Student: How does a binder grip a surface where exposed aromatic rings lie among acidic side chains? The rings invite greasy partners, while the acids need water or polar ones. The target is a DUF4326 domain-containing protein from Micromonospora, and the binder is a nanobody, numbered sequentially along its chain.

Target: MTATTTLPKRIQRRRVKGWRKPANTVIVDRTSHYGNPFKIADAIANGFADNEHDARKACLTAFDEWLDGEDDYSSVEPERRQRILDDLHLLAGKDLACPCAPGDPCHGDSLILRAAHLVVKAVTA

Starting nanobody: EVQLVESGGGVVQPGGSLRLSCAASGFSVDLYPMYWYRQAAGIERELIASINISGKINYVDSVKGRFTISRDNSENTMYLQMNSLRAEDTGLYYCAKPRPPILPGIPITEDYLYWGQGTLVTVSS

This is the structural model for those sequences.
Amino acid sequence: MTATTTLPKRIQRRRVKGWRKPANTVIVDRTSHYGNPFKIADAIANGFADNEHDARKACLTAFDEWLDGEDDYSSVEPERRQRILDDLHLLAGKDLACPCAPGDPCHGDSLILRAAHLVVKAVTA
Amino acid sequence: EVQLVESGGGVVQPGGSLRLSCAASGFSVDLYPMYWYRQAAGIERELIASINISGKINYVDSVKGRFTISRDNSENTMYLQMNSLRAEDTGLYYCAKPRPPILPGIPITEDYLYWGQGTLVTVSS
């Protein structure tokens, strides 16, 4: 028997009249505690990147390192980090909504994979 | 664990060439700005070349036109091609990467860099 292993997907949240959050979806932009604290403007100002797309890559890298517990990030919003880790199981099996365009680097993609990994770990324990 | 291992240093005559390598592990060289520094005896370490995530390259005036920074993502390695070497190019050459790529409100300084062990370049007749 072949199991369906399709991962949940990232959905673009549009800030227009009439947009409604789809069923089985969690908003993960900065209006929730799941938001990425690392700002595109900082990546550009610090010279990491010269354009928005590459700055998004830098912010995603920082988000992943922050959640992984890299010591250099220990003073960056430690309560938000802990809330995300504590609530990560609540994202399993759900689509995630953020304003990022399809194809843009986005922390929502990282959250999808981390929640899926958490489920795999719990089942194999 | 982040590691940076420089190699390719040696003894050359004035006018000669060397190619330095910075083999990286624990991160992808295309996801961070990368730097070459050098230190002559009795002098502070100086930044001589940089490449950011977008591929923007900067050189200090004393090496511009003679040195070329590049990276090869498939080998996870940064390079410094050094041509037309002069006696004043003698020193210990380091590659470096920023610790966190983005800290809110904190500019990148030498205190926020990972360093390699260095590779010695001696230009003498």

Tutor: Nothing here is measured in a lab: every structure and effect is a computed prediction. At the start, all three binder CDR loops touch target F48. CDR2 also meets target D50 and D54, while CDR3 reaches target D72 and Y73. Each variant is compared with the incumbent, the best design so far.

Student: What does the replacement S54D do in CDR2?

Tutor: Predicted binding is greatly reduced. Binder S54 hydrogen-bonds to target D54 and the backbone of target D50. The variant has no reliable placement, plausibly because those acids repel an aspartate.

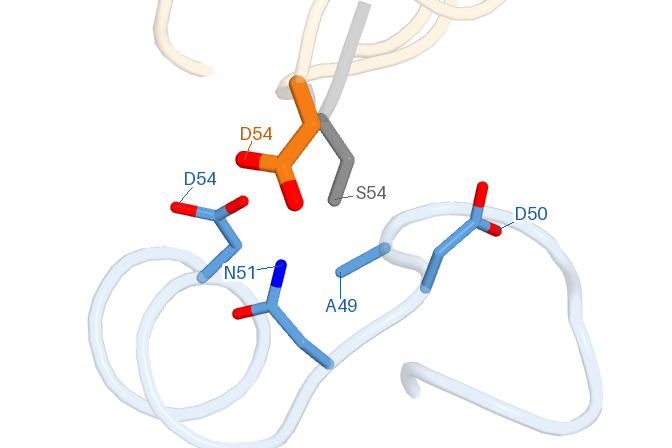
S54D is laid onto the earlier pose, with the old side chain gray, the new one orange and target residues, including D50 and D54, blue. Only one of the repeated predictions is pictured each time, with dashes for its possible hydrogen bonds; the discussion ignores those that don't recur across predictions.

Student: What about P33H in CDR1 with P101L in CDR3?

Tutor: This variant is predicted to bind better and becomes the incumbent. Either residue at binder position 33 rests against target F48. Binder P101 only grazes target Y73, whereas leucine covers target F48, A58 and T61 and makes a backbone hydrogen bond to Y73. Burying that patch may help, though this pair cannot separate the replacements.

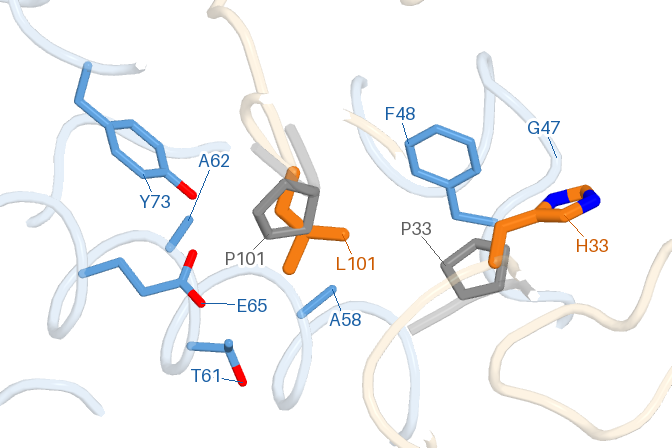
P101L and P33H appear with target F48, A58, T61 and Y73.

Student: And Y35S, R99M and I102R together?

Tutor: They are expected to hurt badly, and no dependable pose emerges. In the incumbent, Y35 hardly reaches target F48, R99 forms a salt bridge with target D72, and I102 nestles against target F38, A58, C59 and A62. Losing the bridge or putting charge into that nonpolar patch could each be costly.

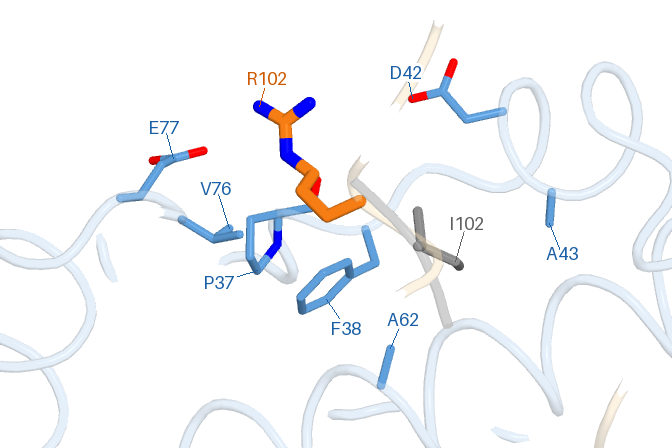
I102R is shown near target F38, D42 and A62.

Student: How do S54E, P98Y and I102L fare?

Tutor: Expected affinity falls sharply, leaving the pose uncertain. Glutamate brings an acid toward target D50 and D54, tyrosine adds bulk where proline meets target F48, and leucine reshapes the contact with target F38. Any could be responsible.

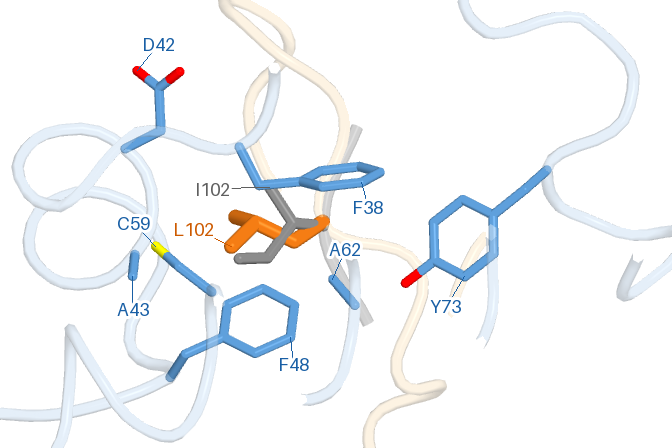
I102L is shown with target F38, C59 and A62.

Student: What happens with P100V alone?

Tutor: Predicted binding is essentially unchanged, so the incumbent stays. Valine lies against target D72 and Y73 just as proline does. Binder I102 and I108 lose some contacts, apparently at little net cost.

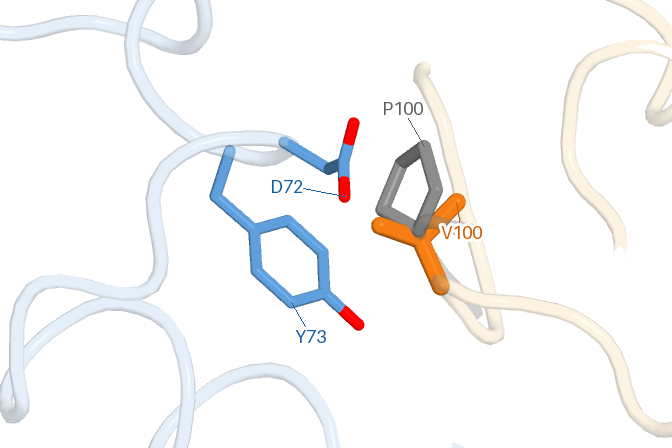
P100V sits beside target D72 and Y73.

Student: And K56R, in CDR2?

Tutor: It is expected to enhance affinity and is carried forward. Lysine merely leans on target D50, while arginine adds a salt bridge to it and a hydrogen bond to the backbone of target G47. Both are positive, so the gain probably comes from arginine's broad guanidinium group reaching both partners.

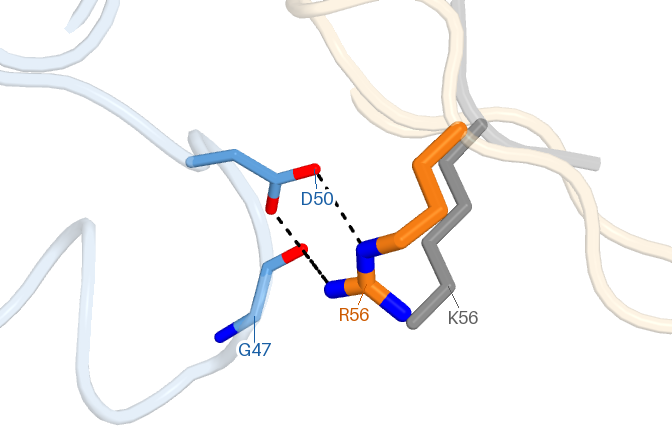
K56R appears with target G47 and D50.

Student: What does N52H do nearby?

Tutor: The variant is expected to be a much weaker binder, with no trustworthy pose. Binder N52 touches target F48 and hydrogen-bonds to target D50 and the G47 backbone. A histidine ring probably cannot reproduce the small amide's geometry.

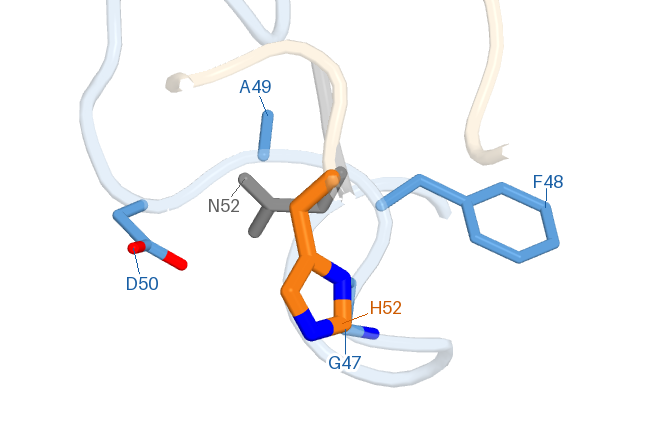
N52H is overlaid on the earlier pose beside target G47, F48 and D50.

Student: Suppose H33P, P100V and L103I come together.

Tutor: Predicted binding is improved, and all three enter the incumbent. The restored proline still touches target F48 but gives up the hydrogen bond histidine has by now formed with the target G47 backbone. Valine keeps target D72 and Y73, and position 103 stays peripheral. Elsewhere, binder L101 gains a backbone hydrogen bond to target N46, and binder I102 trades target A58 and A62 for D42 and A43. CDR3 may settle better, but no single replacement earns the credit.

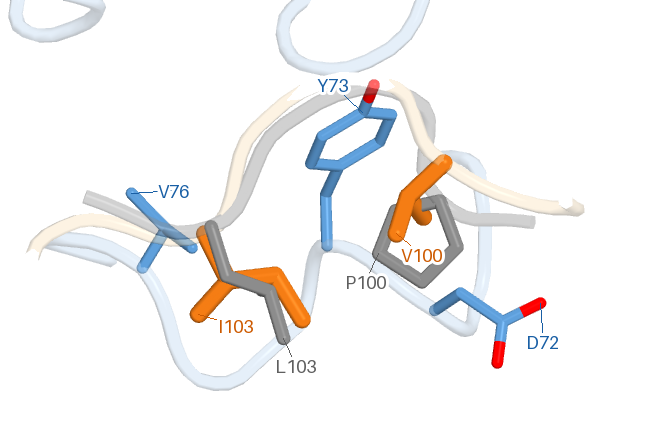
P100V and L103I are drawn with target D72, Y73 and V76.

Student: What about N52D?

Tutor: It is predicted to bind worse. Aspartate keeps the contact with target F48 but loses asparagine's hydrogen bonds to target G47 and D50. The shape is similar, so the likely trouble is exchanging a hydrogen-bond donor for a negative charge beside target D50.

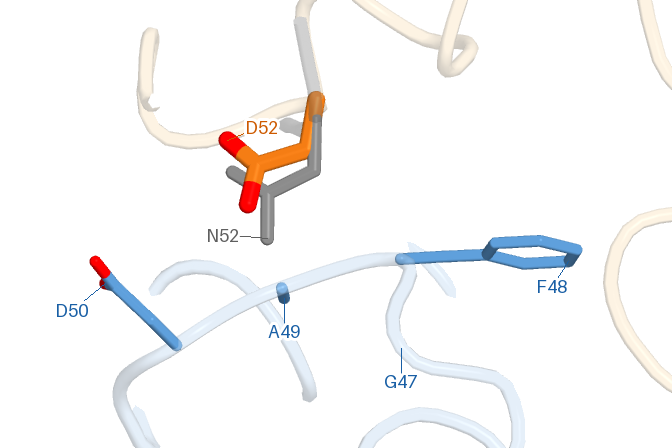
N52D is shown with target G47, F48 and D50.

Student: And R56K with L101V and P104F?

Tutor: That combination is expected to reduce affinity greatly. Lysine loses arginine's bonds to target D50 and G47. Valine loses target F48 and exchanges backbone bonds to target N46 and Y73 for one to E65. Phenylalanine adds target Y73 to proline's contacts with target F38 and V76. Binder P33, N52 and I53 also lose interactions with target F48, suggesting a wider loosening around that ring.

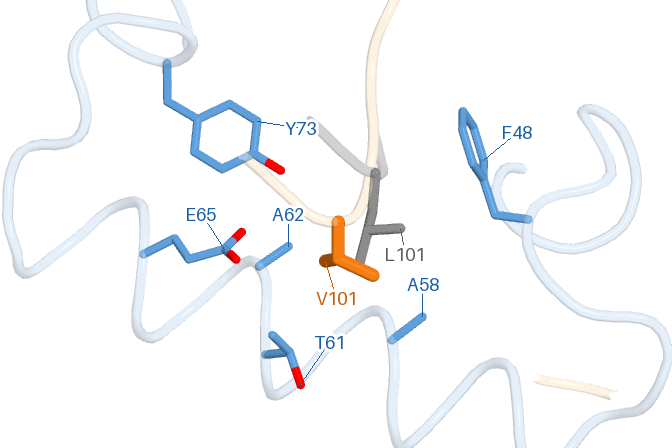
L101V appears among target F48, A58, T61 and E65.

Student: How does S54R fare?

Tutor: Predicted binding is far weaker, and the variant cannot be placed reliably. Positive charge might seem to suit target D50 and D54, but serine's hydrogen bonds there probably depend on its small size.

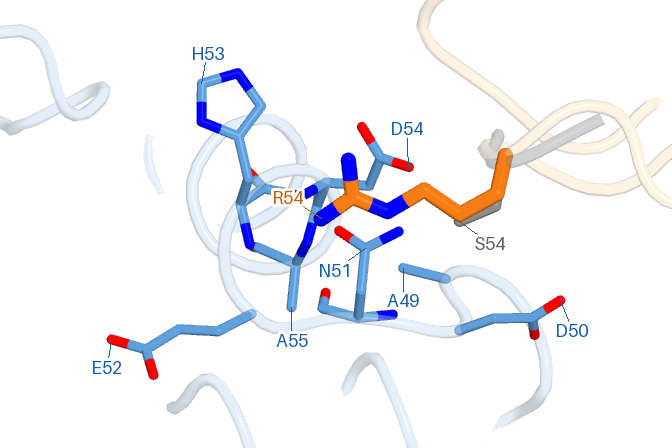
S54R is laid onto the earlier pose near target D50, N51 and D54.

Student: What of I53R, S54D and I102K?

Tutor: This variant is predicted to bind much worse, with no credible pose. Binder I53 lies against target F48 and D54, and binder I102 against target F38, D42, A43 and C59. Both greasy side chains become charged, but S54D is already damaging alone in the starting design, so their share is unknown.

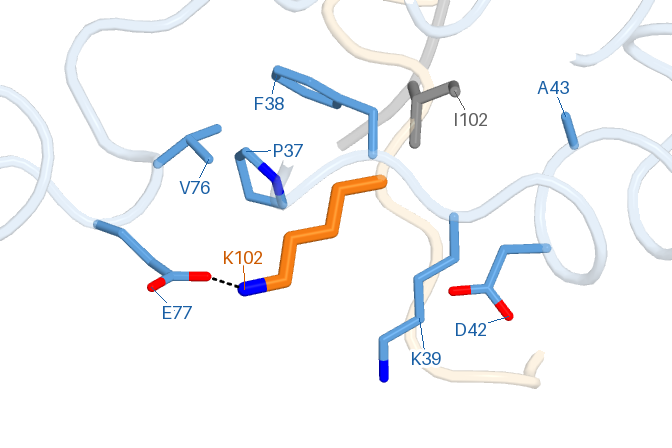
I102K is drawn near target F38, D42 and A43.

Student: And R56K, V100P and L101P?

Tutor: Together they are expected to hurt severely. Lysine again forfeits the salt bridge to target D50, while position 100 keeps its partners. Binder P101 touches target F48, A62 and Y73, but lacks leucine's backbone hydrogen bonds and its contacts with target A58 and T61. The losses at 56 and 101 may both matter.

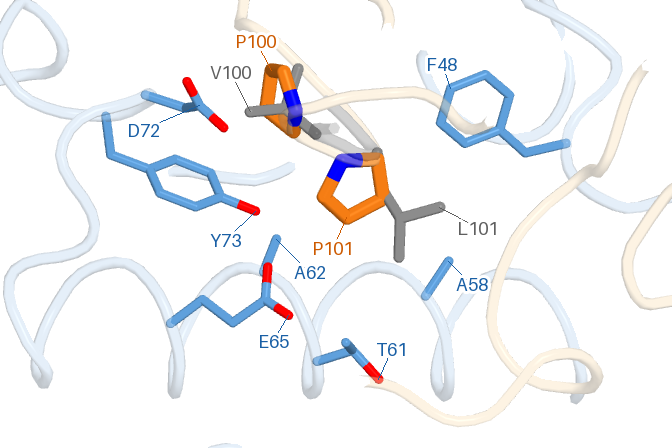
L101P and V100P appear with target F48, T61, D72 and Y73.

Student: What does V100Y do?

Tutor: Predicted binding is reduced. Tyrosine meets target D72 and Y73 as valine does, so the local contacts do not explain it. Binder I102 loses target D42 and binder I108 loses target N46, hinting that the larger ring displaces the loop.

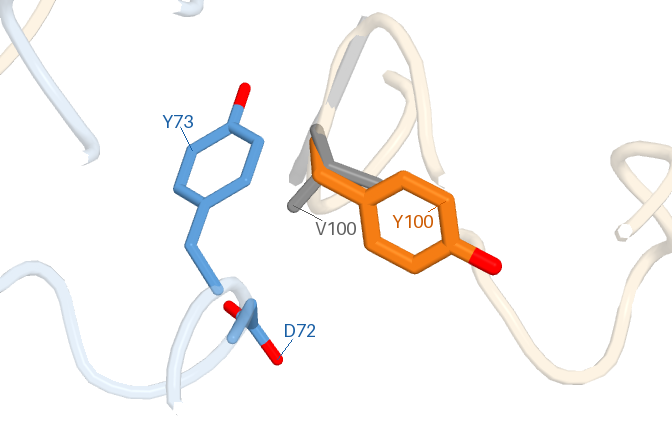
V100Y is shown beside target D72 and Y73.

Student: How about L101I?

Tutor: The result is expected to be a weaker binder. Isoleucine keeps target N46, A58 and T61 but loses target F48 and the backbone bond to target Y73. Branching nearer the backbone seems to fit less well, despite equal size.

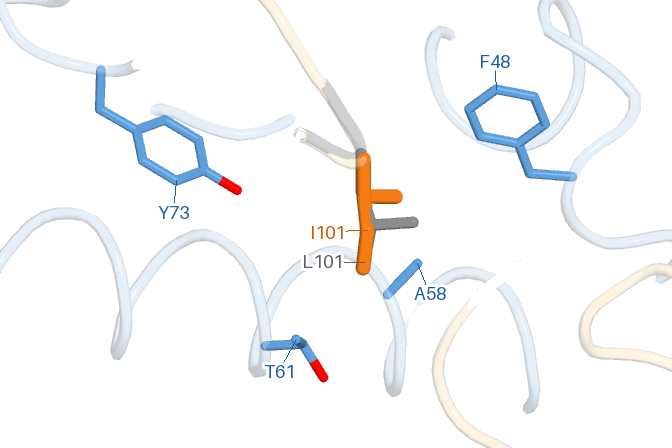
L101I is drawn with target F48, A58, T61 and Y73.

Student: And L101P by itself?

Tutor: Predicted binding drops steeply. Here proline touches target A58, T61 and A62, losing target F48 and the backbone bonds to target N46 and Y73. Its ring constrains the backbone and removes the amide hydrogen, which may explain the loss. This variant isolates the value of leucine.

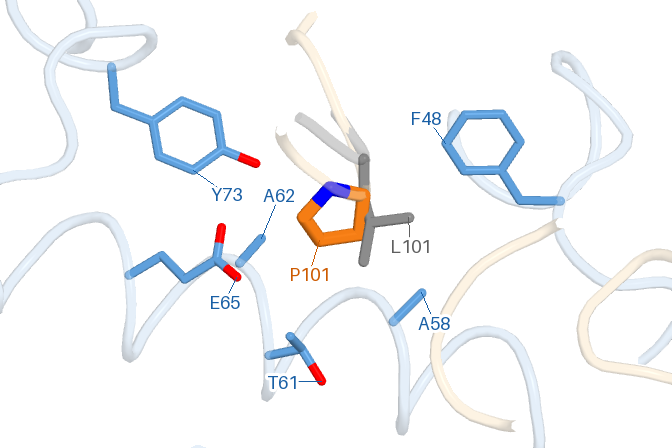
L101P appears with target F48, A58, T61 and A62.

Student: What happens with S54T?

Tutor: It is expected to reduce affinity. Threonine preserves serine's hydrogen bonds to target D50 and D54, but binder N52 loses its bond to the target G47 backbone. The extra methyl group may disturb the neighbouring network.

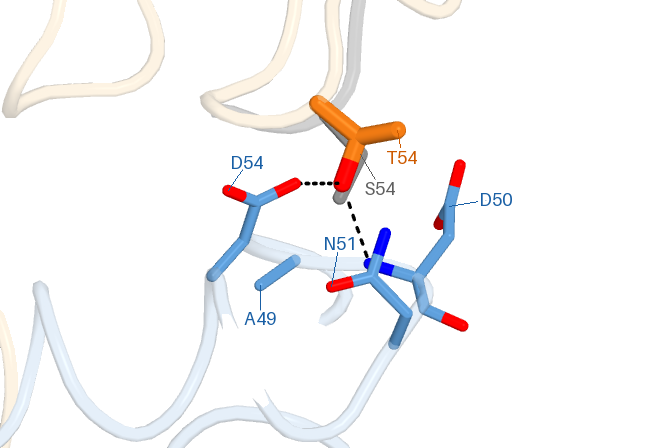
S54T is shown near target D50 and D54.

Student: Which design comes out best overall?

Tutor: The incumbent carrying K56R, P100V, P101L and L103I, which is predicted to bind far better than the start.

Its sequence: EVQLVESGGGVVQPGGSLRLSCAASGFSVDLYPMYWYRQAAGIERELIASINISGRINYVDSVKGRFTISRDNSENTMYLQMNSLRAEDTGLYYCAKPRVLIIPGIPITEDYLYWGQGTLVTVSS

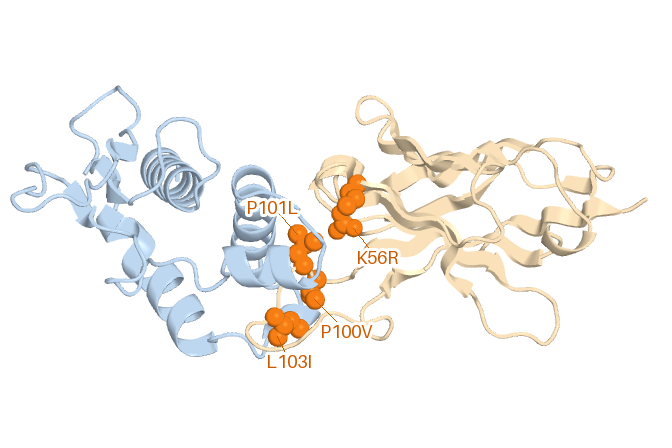
The whole final complex shows the target in pale blue, the binder in pale orange and side chains differing from the start as orange spheres.

Student: So what does this target want from a binder?

Tutor: The predictions favor a nonpolar collar around target F48, supplied by binder P33, I53, P98, L101 and I108. Leucine is the best residue tried at 101, and the only one spanning target F48, A58 and T61. Around target D50, they favor precise hydrogen-bond donors from the binder: asparagine at 52, a small serine at 54 and arginine at 56. Compact valine or proline suits position 100. Binder R99 pairs with target D72 and binder I102 covers target F38, although neither is tested alone. The predictions disfavor acids or extra bulk at binder positions 52 and 54, tyrosine at 100, and proline or branching next to the backbone at 101.